Interviewer: What is the target, and where is the site?

Designer: It is an AraC-type arabinose-binding/dimerisation domain-containing protein from Deinococci, possibly just one domain of it. The site spans several strands and their neighbouring loops. All structures and binding effects here are computed, not measured, and may be mistaken.

Interviewer: The target sequence is MNLLEKARYGAVRGVELLADHPEVRLVLFSLQEGQEVKGRGEPWVFLLALEGEGVLWAGERSLEARAGTLLMAEPGEPHGARAGQGRFLVLGIIAPRP

The starting binder, a nanobody numbered sequentially along its chain, is QVQLVESGGGSVQAGGSLRLSCAASGSTSDYLAMAWFRQAPGKGREGVAVIGYIAYYADAVKGRFTISQDNAKNTLYLQMNSLKPEDTAMYYCAAASGWNLEDIVLRGGDIDYWGQGTQVTVSS

This is the structural model for those sequences.
């Protein structure tokens, strides 16, 4: 599958379930300016920027992000992604699924 | 701003069914998930079910309860079948912005809004 082609930007942030298995879940976030996603959980979480620019954060850590930027949230860490001035495509990975 | 109002609670004998509703005023499209929680006397509030891009259920209710929503009416539902006395609790509707949906049920997540609750009593 091509994740750039699956992006769905709009007035409401895009959230698309790509895979859901006991060992891993993949979710695609299509964000525009003013939009964000956040979470907290016991599984490891990985946030991978695929397109555009924004911020990835976990706990007190924060990264200016662009295509190829990866942030890992340890179990229990609050985390999130926020779009910059334009579009921001982020792959979220939860492993394992709780 | 969002306000949540539950209804449909009541008393029922074990084995019976109830359907809870939660009317949301305001835009629920700003939240990734809607959920049901419950609190039994002398116990903490615990997650029951969540719905967003998937649905997830606490183990104690899996197979017996069904969460659903009607986005056109901004209404969340909980269909409760095969009720047991241990299901007796105050049931709360909640709106949440987290994407880790299981964690909302398992650990309470970051809840943005709570309803006032509706009582469910299941007798033997």
């Amino acid at each position: 599958m091509n994740l750039l082609e699956k992006a769905r930007y709009g007035a409401v942030r895009g959230v698309e379930l790509l895979a859901d298995h006991p060992e891993v879940r993949l979710v695609l976030f299509s964000l525009q300016e003013g939009q964000e996603v956040k979470g907290r959980g016991e599984p490891w979480v990985f946030l991978l920027a695929l397109e555009g620019e924004g911020v990835l954060w976990a706990g007190e850590r924060s990264l200016e992000a662009r295509a190829g930027t990866l942030l890992m949230a340890e179990p229990g860490e609050p985390h999130g992604a926020r779009a910059g001035q334009g579009r921001f495509l982020v792959l979220g990975i939860i492993a394992p699924r709780p | 701003q969002v306000q949540l109002v539950e209804s449909g609670g009541g008393s029922v004998q074990a084995g019976g069914s109830l359907r809870l509703s939660c009317a949301a005023s305001g835009s629920t499209s700003d939240y990734l998930a809607m959920a049901w929680f419950r609190q039994a006397p002398g116990k903490g509030r615990e997650g029951v079910a969540v719905i967003g891009y998937i649905a997830y259920y606490a183990d104690a209710v899996k197979g017996r309860f069904t969460i659903s929503q009607d986005n056109a009416k901004n209404t969340l539902y909980l269909q409760m079948n095969s009720l047991k006395p241990e299901d007796t609790a105050m049931y709360y509707c909640a709106a949440a912005s987290g994407w880790n949906l299981e964690d909302i049920v398992l650990r309470g997540g970051d809840i943005d809004y709570w309803g006032q609750g509706t009582q469910v009593t299941v007798s033997s």

The best design so far is always our baseline. Round one is N100Y, in CDR3, where Asn100 lies against the target's Arg40 and hydrogen-bonds to its backbone. Does this improve or worsen binding?

Designer: It is predicted to worsen it greatly, leaving no reliable binding pose. A bulky ring probably cannot fit where the small amide meets that loop. We keep the starting design.

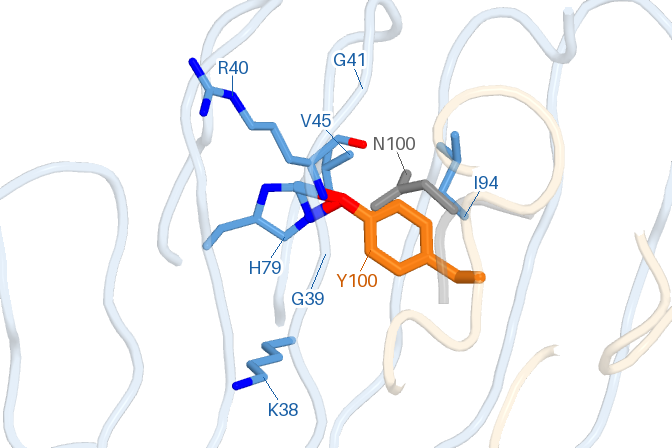
N100Y near the target's Arg40 and Gly41, with the old side chain gray, the new one orange and target residues blue. Here and below, any dashes link polar atoms that lie close in one sampled model; the discussion ignores those that don't recur across predictions.

Interviewer: Next is N100D+L106R. Besides Asn100, this replaces CDR3's Leu106, which grazes the target's Pro98. How is the favourability of binding affected?

Designer: It goes up in the prediction, making this the baseline. Arg106 hydrogen-bonds to Pro98's backbone, while Asp100 only brushes its neighbours. The pose shifts: the binder's Tyr53 gains a hydrogen bond to the target's Arg25, and its Trp99 loses some packing. Neither substitution can claim the credit alone.

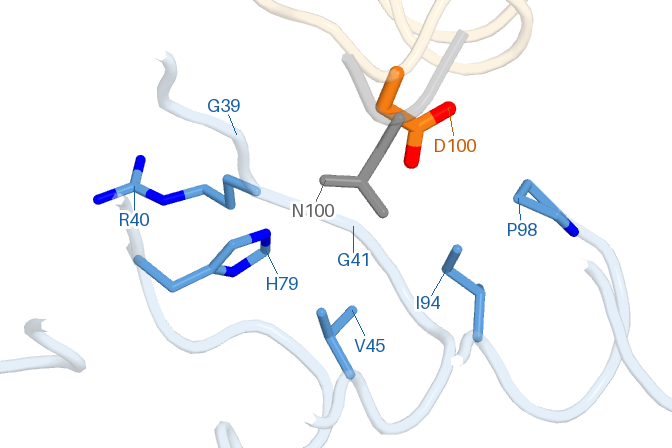
N100D beside the target's Gly39, Arg40 and Gly41.

Interviewer: CDR1's Leu32 rests on the target's Arg13 and Val15. CDR3's Glu102 forms a salt bridge with Arg25 and touches Pro98. Would L32V+E102G disrupt binding?

Designer: Yes, severe disruption is predicted, with no dependable pose. Valine has less reach and glycine cannot pair with arginine, so either could be responsible. The baseline stands.

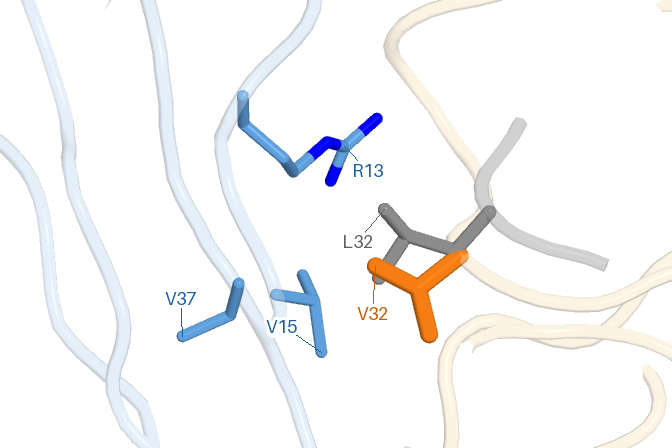
L32V with the target's Arg13, Val15 and Val37.

Interviewer: In CDR3, Arg106 bonds to the target's Pro98, and Arg107 now forms a salt bridge with Glu42. Is my colleague right that R106E+R107M binds more poorly than the baseline?

Designer: Yes, by the prediction, so we drop it. Glu106 finds no lasting contact and Met107 hardly reaches Glu42. Trading two positive charges for a negative one probably suits that acidic neighbour badly.

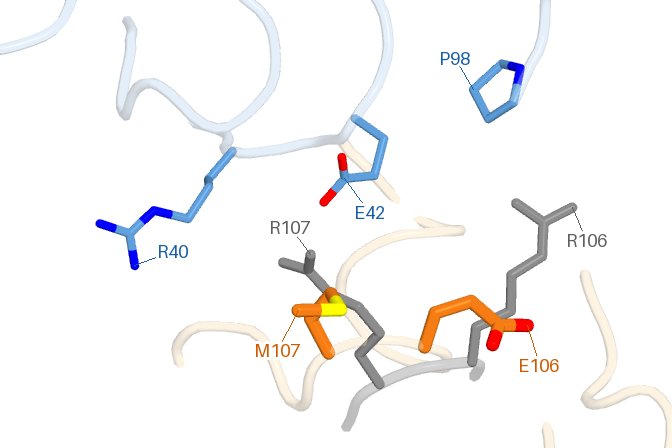
R106E+R107M near the target's Arg40, Glu42 and Pro98.

Interviewer: What does E102Y+R106M do to binding? It replaces the binder's partners for Arg25 and Pro98.

Designer: It is expected to weaken binding sharply, and is discarded. No convincing pose emerges. Tyrosine lacks the charge for the salt bridge, and methionine cannot donate arginine's hydrogen bond, but this round cannot separate those losses.

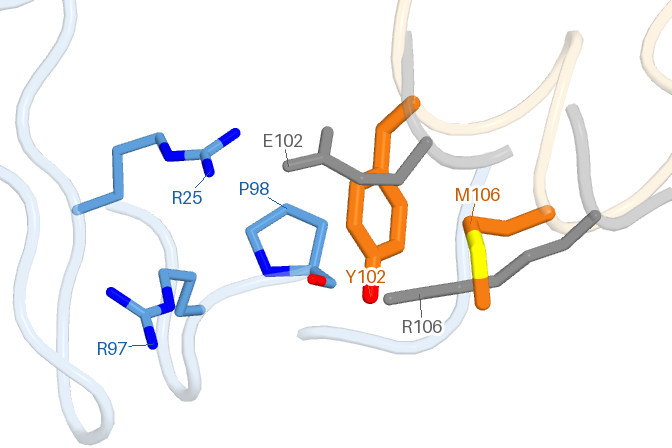
E102Y+R106M overlaid on the baseline's pose, near the target's Arg25 and Pro98.

Interviewer: CDR2's Tyr53 covers the target's Val15, Leu17 and Val27 and hydrogen-bonds to Arg25. Is Y53M a stronger binder than the baseline, or a weaker one?

Designer: A much weaker one, as modelled, without a trustworthy pose. Hydrophobicity alone seems insufficient: flexible methionine offers neither a flat ring for that patch nor a hydroxyl for Arg25. Tyrosine stays.

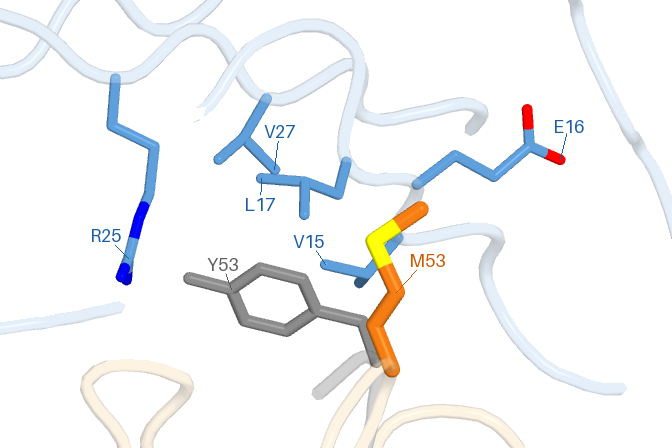
Y53M overlaid on the baseline's pose, by the target's Val15, Leu17, Arg25 and Val27.

Interviewer: CDR3's Ser97 now only skims the target's Arg13 and Lys38. Does S97G improve or worsen binding?

Designer: Neither; the prediction looks neutral. Gly97 still skims Arg13, and the serine hydroxyl apparently contributes little. The baseline is unchanged.

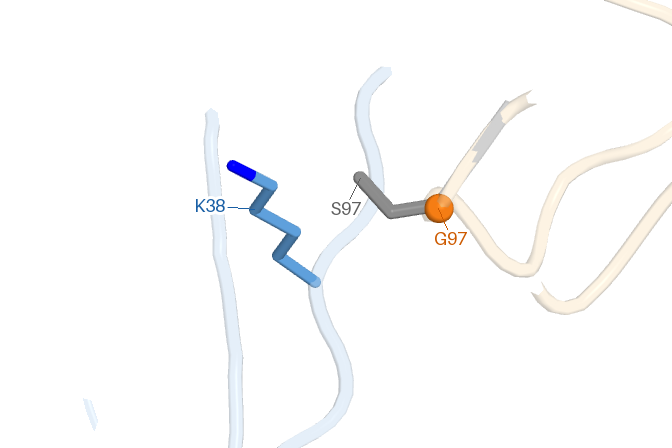
S97G beside the target's Lys38.

Interviewer: And how does S97D, at that same lightly touching serine, affect the favourability of binding?

Designer: Computed favourability rises, and this becomes the baseline. Asp97 makes a salt bridge with Arg13 and leans on Lys38. An acid near two basic side chains is the likely explanation. Elsewhere, the binder's Ile54 picks up the target's Leu17, while Leu32 leaves Val15.

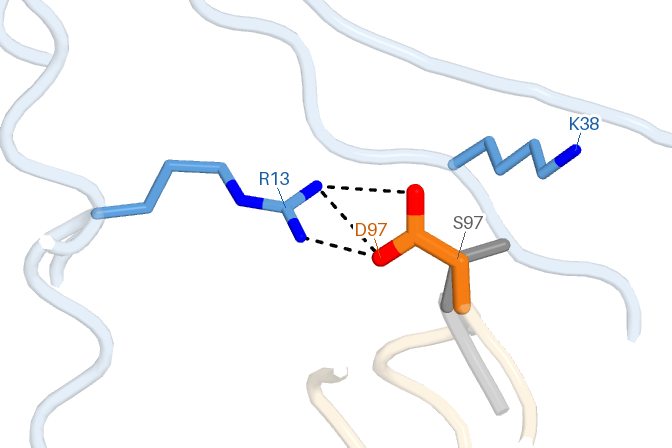
S97D with the target's Arg13 and Lys38.

Interviewer: Asp100 now sits against the target's Gly39 and Arg40, bonding to the latter's backbone. CDR3's Gly108 has no regular contact. Would D100N+G108D disrupt binding?

Designer: Yes, binding is predicted to suffer, so neither is kept. Asn100 retains the same contacts and Asp108 makes none, though Tyr53 loses its bond to Arg25. Lost charge near Arg40 or lost glycine flexibility might matter; the local contacts don't settle it.

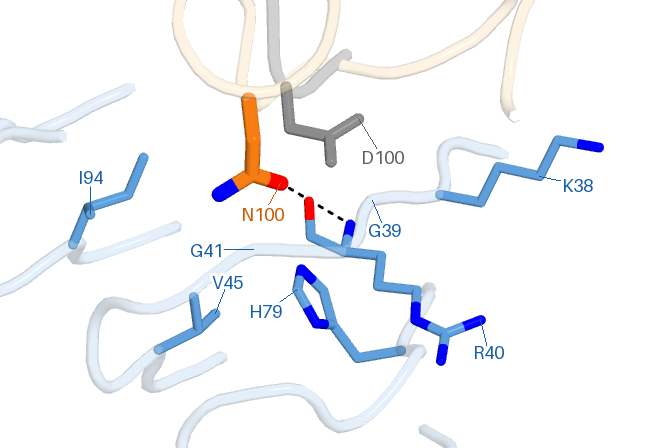
D100N by the target's Gly39, Arg40 and Gly41.

Interviewer: CDR1's Asp30 makes a backbone hydrogen bond to the target's Arg13, and Tyr53 spans the hydrophobic patch and Arg25. My colleague expects D30E+Y53F to bind more poorly. Is that so?

Designer: The prediction agrees, and we leave it behind. Phe53 keeps the hydrophobic packing but cannot hydrogen-bond to Arg25. Glu30 scarcely meets Arg13, whose backbone bond passes to the binder's Ser29. The missing hydroxyl is a plausible cause, though it isn't isolated.

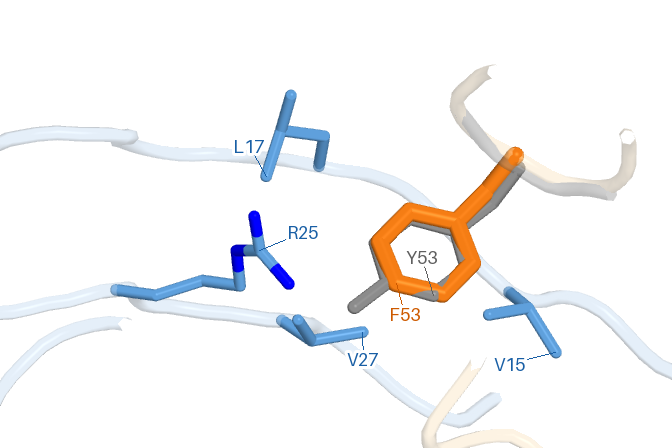
Y53F with the target's Val15, Leu17, Arg25 and Val27.

Interviewer: Asp97 pairs with the target's Arg13, and Arg107 with Glu42. What does D97S+R107H do?

Designer: It weakens modelled binding, so the baseline holds. Both salt bridges give way to glancing contacts. Serine reverses the earlier gain at 97, and histidine, shorter and mostly uncharged, is probably a poor stand-in for arginine.

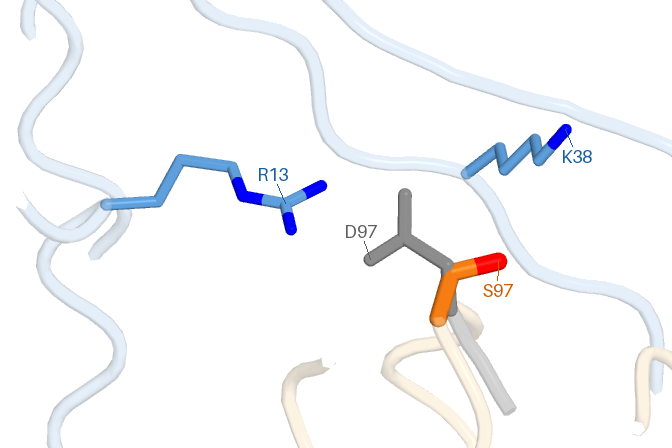
D97S near the target's Arg13 and Lys38.

Interviewer: D100Q+E102M replaces the binder's acids facing Arg40 and Arg25. Is it a stronger binder or a weaker one?

Designer: Far weaker, computationally, with no settled pose, and we reject it. Two negative charges vanish from beside arginines, and the longer glutamine may also crowd the Arg40 loop.

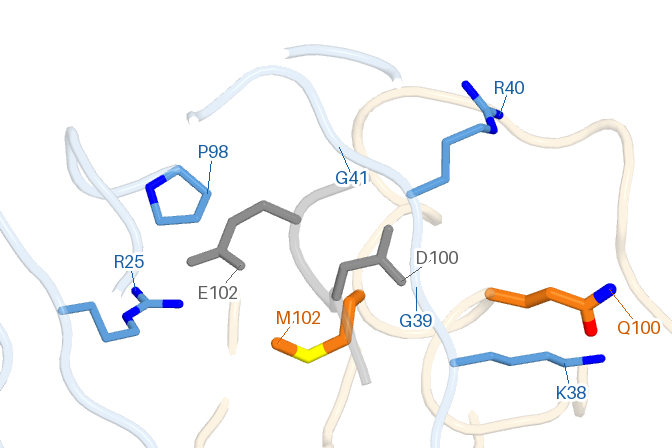
D100Q+E102M overlaid on the baseline's pose, near the target's Arg25, Arg40 and Pro98.

Interviewer: Y53L+G98W changes the tyrosine on the hydrophobic patch and a CDR3 glycine that grazes the target's Lys38. Does binding improve or worsen?

Designer: It worsens greatly in the prediction. Trp98 does lie along Lys38, Gly39 and Arg40, but Leu53 hardly reaches tyrosine's former partners, and the binder's Asp30, Leu32 and Ile54 lose contacts. The tryptophan may fail to compensate or may itself displace the binder. Neither goes forward.

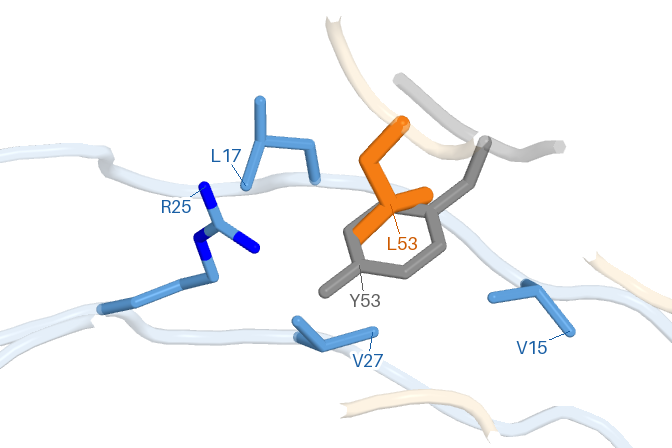
Y53L by the target's Val15, Leu17, Arg25 and Val27.

Interviewer: Tyr53 and Glu102 both engage the target's Arg25. How does Y53V+E102Y affect the favourability of binding?

Designer: Predicted favourability falls steeply, and no credible pose remains. Arg25 loses both polar partners, and valine is probably too small to cover the patch. We keep the baseline.

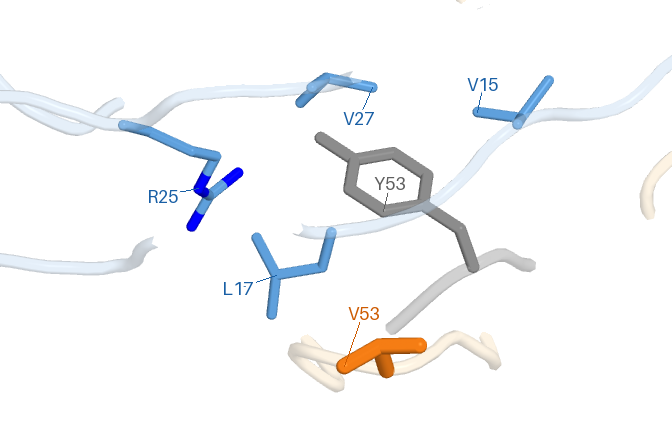
Y53V overlaid on the baseline's pose, by the target's Val15, Leu17, Arg25 and Val27.

Interviewer: CDR1's Ser29 brushes the target's Val12, and CDR3's Asp103 rests against Gly41. Would S29L+D103G disrupt binding?

Designer: Yes, heavily, according to the prediction, so both are dropped. Neither new residue holds a contact, and the binder's Leu32 leaves Val37. Those modest losses hardly explain so large a fall; glycine may loosen CDR3, but that is conjecture.

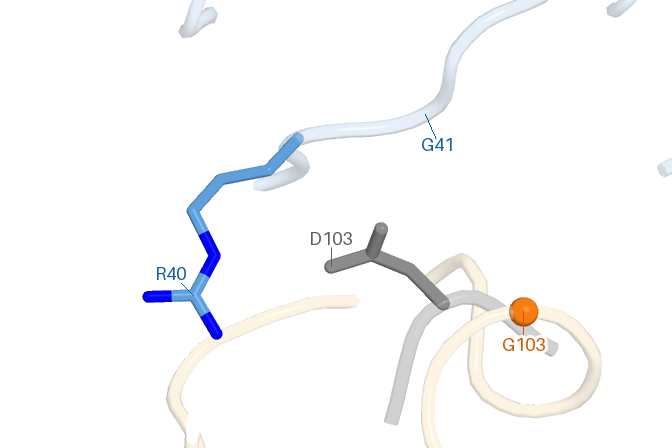
D103G near the target's Arg40 and Gly41.

Interviewer: Y53D+E102R again changes the ring on the patch and the acid paired with Arg25. Is my colleague right to expect poorer binding?

Designer: Yes, far poorer binding is predicted, with no reliable pose. It would put a charge against hydrophobic side chains and an arginine opposite Arg25, both likely to be costly. The baseline stays.

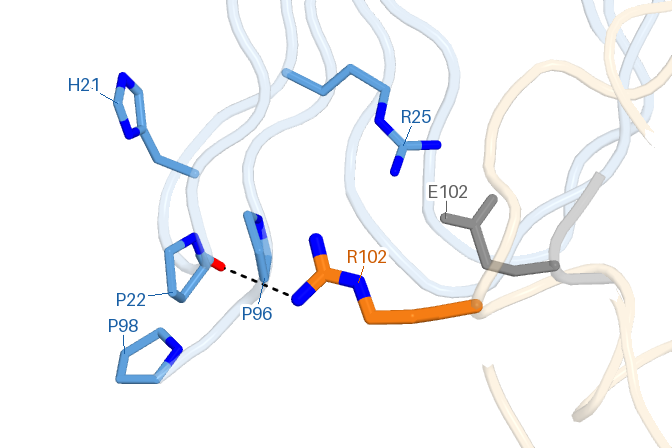
E102R near the target's Arg25 and Pro98.

Interviewer: Asp30 has its backbone bond to the target's Arg13, while Ala96, in CDR3, makes no steady contact. What does D30S+A96Y do to binding?

Designer: It strengthens predicted binding and becomes the baseline. Ser30 only grazes Arg13, Tyr96 has no stable target contact, and the binder's Leu32 regains Val15. The contacts explain little here. Tyr96 might support the loops from within, but either substitution could be responsible.

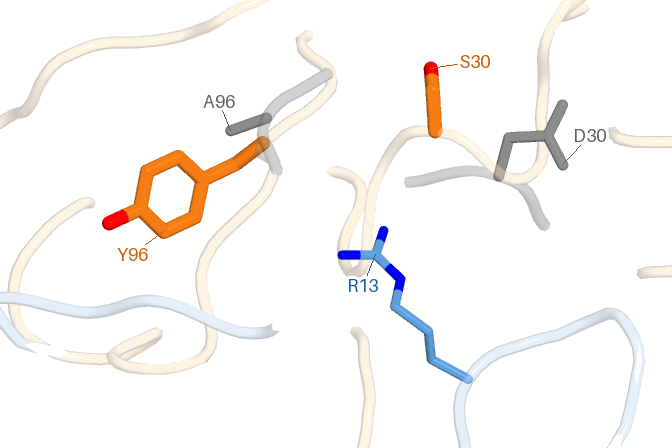
D30S+A96Y with the target's Arg13.

Interviewer: Arg106 still hydrogen-bonds to the backbone of the target's Pro98. Is R106M stronger or weaker than the baseline?

Designer: Neither; it is predicted to bind about equally, so arginine stays. Met106 nestles against Pro98, apparently an adequate replacement for the bond. That points to E102Y as the main problem in E102Y+R106M, although the baseline has changed since.

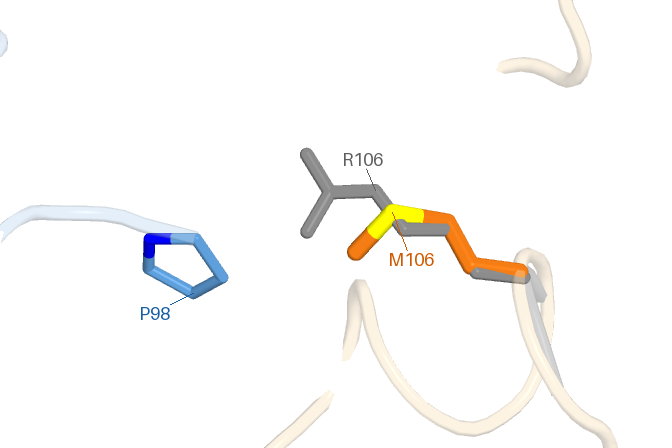
R106M beside the target's Pro98.

Interviewer: Which design is best overall?

Designer: The one carrying D30S+A96Y+S97D+N100D+L106R. It has a confidently modelled interface and is predicted to bind far better than the start. Its sequence is QVQLVESGGGSVQAGGSLRLSCAASGSTSSYLAMAWFRQAPGKGREGVAVIGYIAYYADAVKGRFTISQDNAKNTLYLQMNSLKPEDTAMYYCAAYDGWDLEDIVRRGGDIDYWGQGTQVTVSS

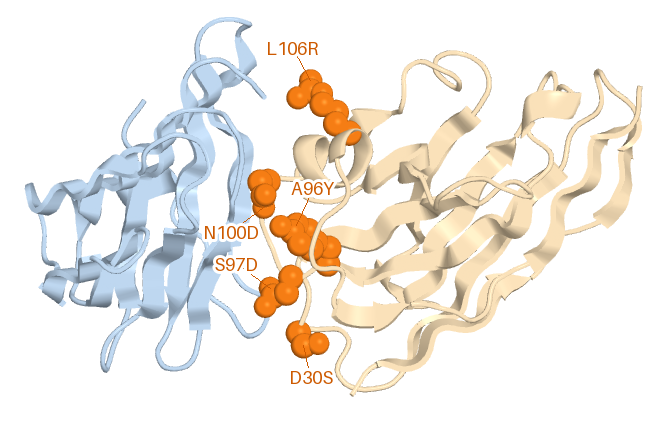
The final complex, with the target pale blue, the binder pale orange and side chains that differ from the start as orange spheres.

Interviewer: What does this target want from a binder?

Designer: The predictions favour a hydrophobic centre with matched charges around it. Tyrosine at 53 covers the target's Val15, Leu17 and Val27 while bonding to Arg25. The binder's Trp99 contacts Val27, Phe29, Val45 and Ile94 and hydrogen-bonds to Lys38 and His79; it looks central, though no round varies it. Leu32 and Ile54 add packing alongside.

Around them, the predictions favour Asp97 facing Arg13, Glu102 facing Arg25, Arg107 facing Glu42, and a compact residue such as Asp100 against the Arg40 loop. Support for Asp97 is the most direct, since 102 and 107 only change alongside other positions. Position 106 accepts arginine or methionine, and Ser30 with Tyr96 is favoured as a pair, for unclear reasons.

They argue against replacing Tyr53, putting a bulky ring at 100, removing the charges that form salt bridges, or combining leucine at 29 with glycine at 103.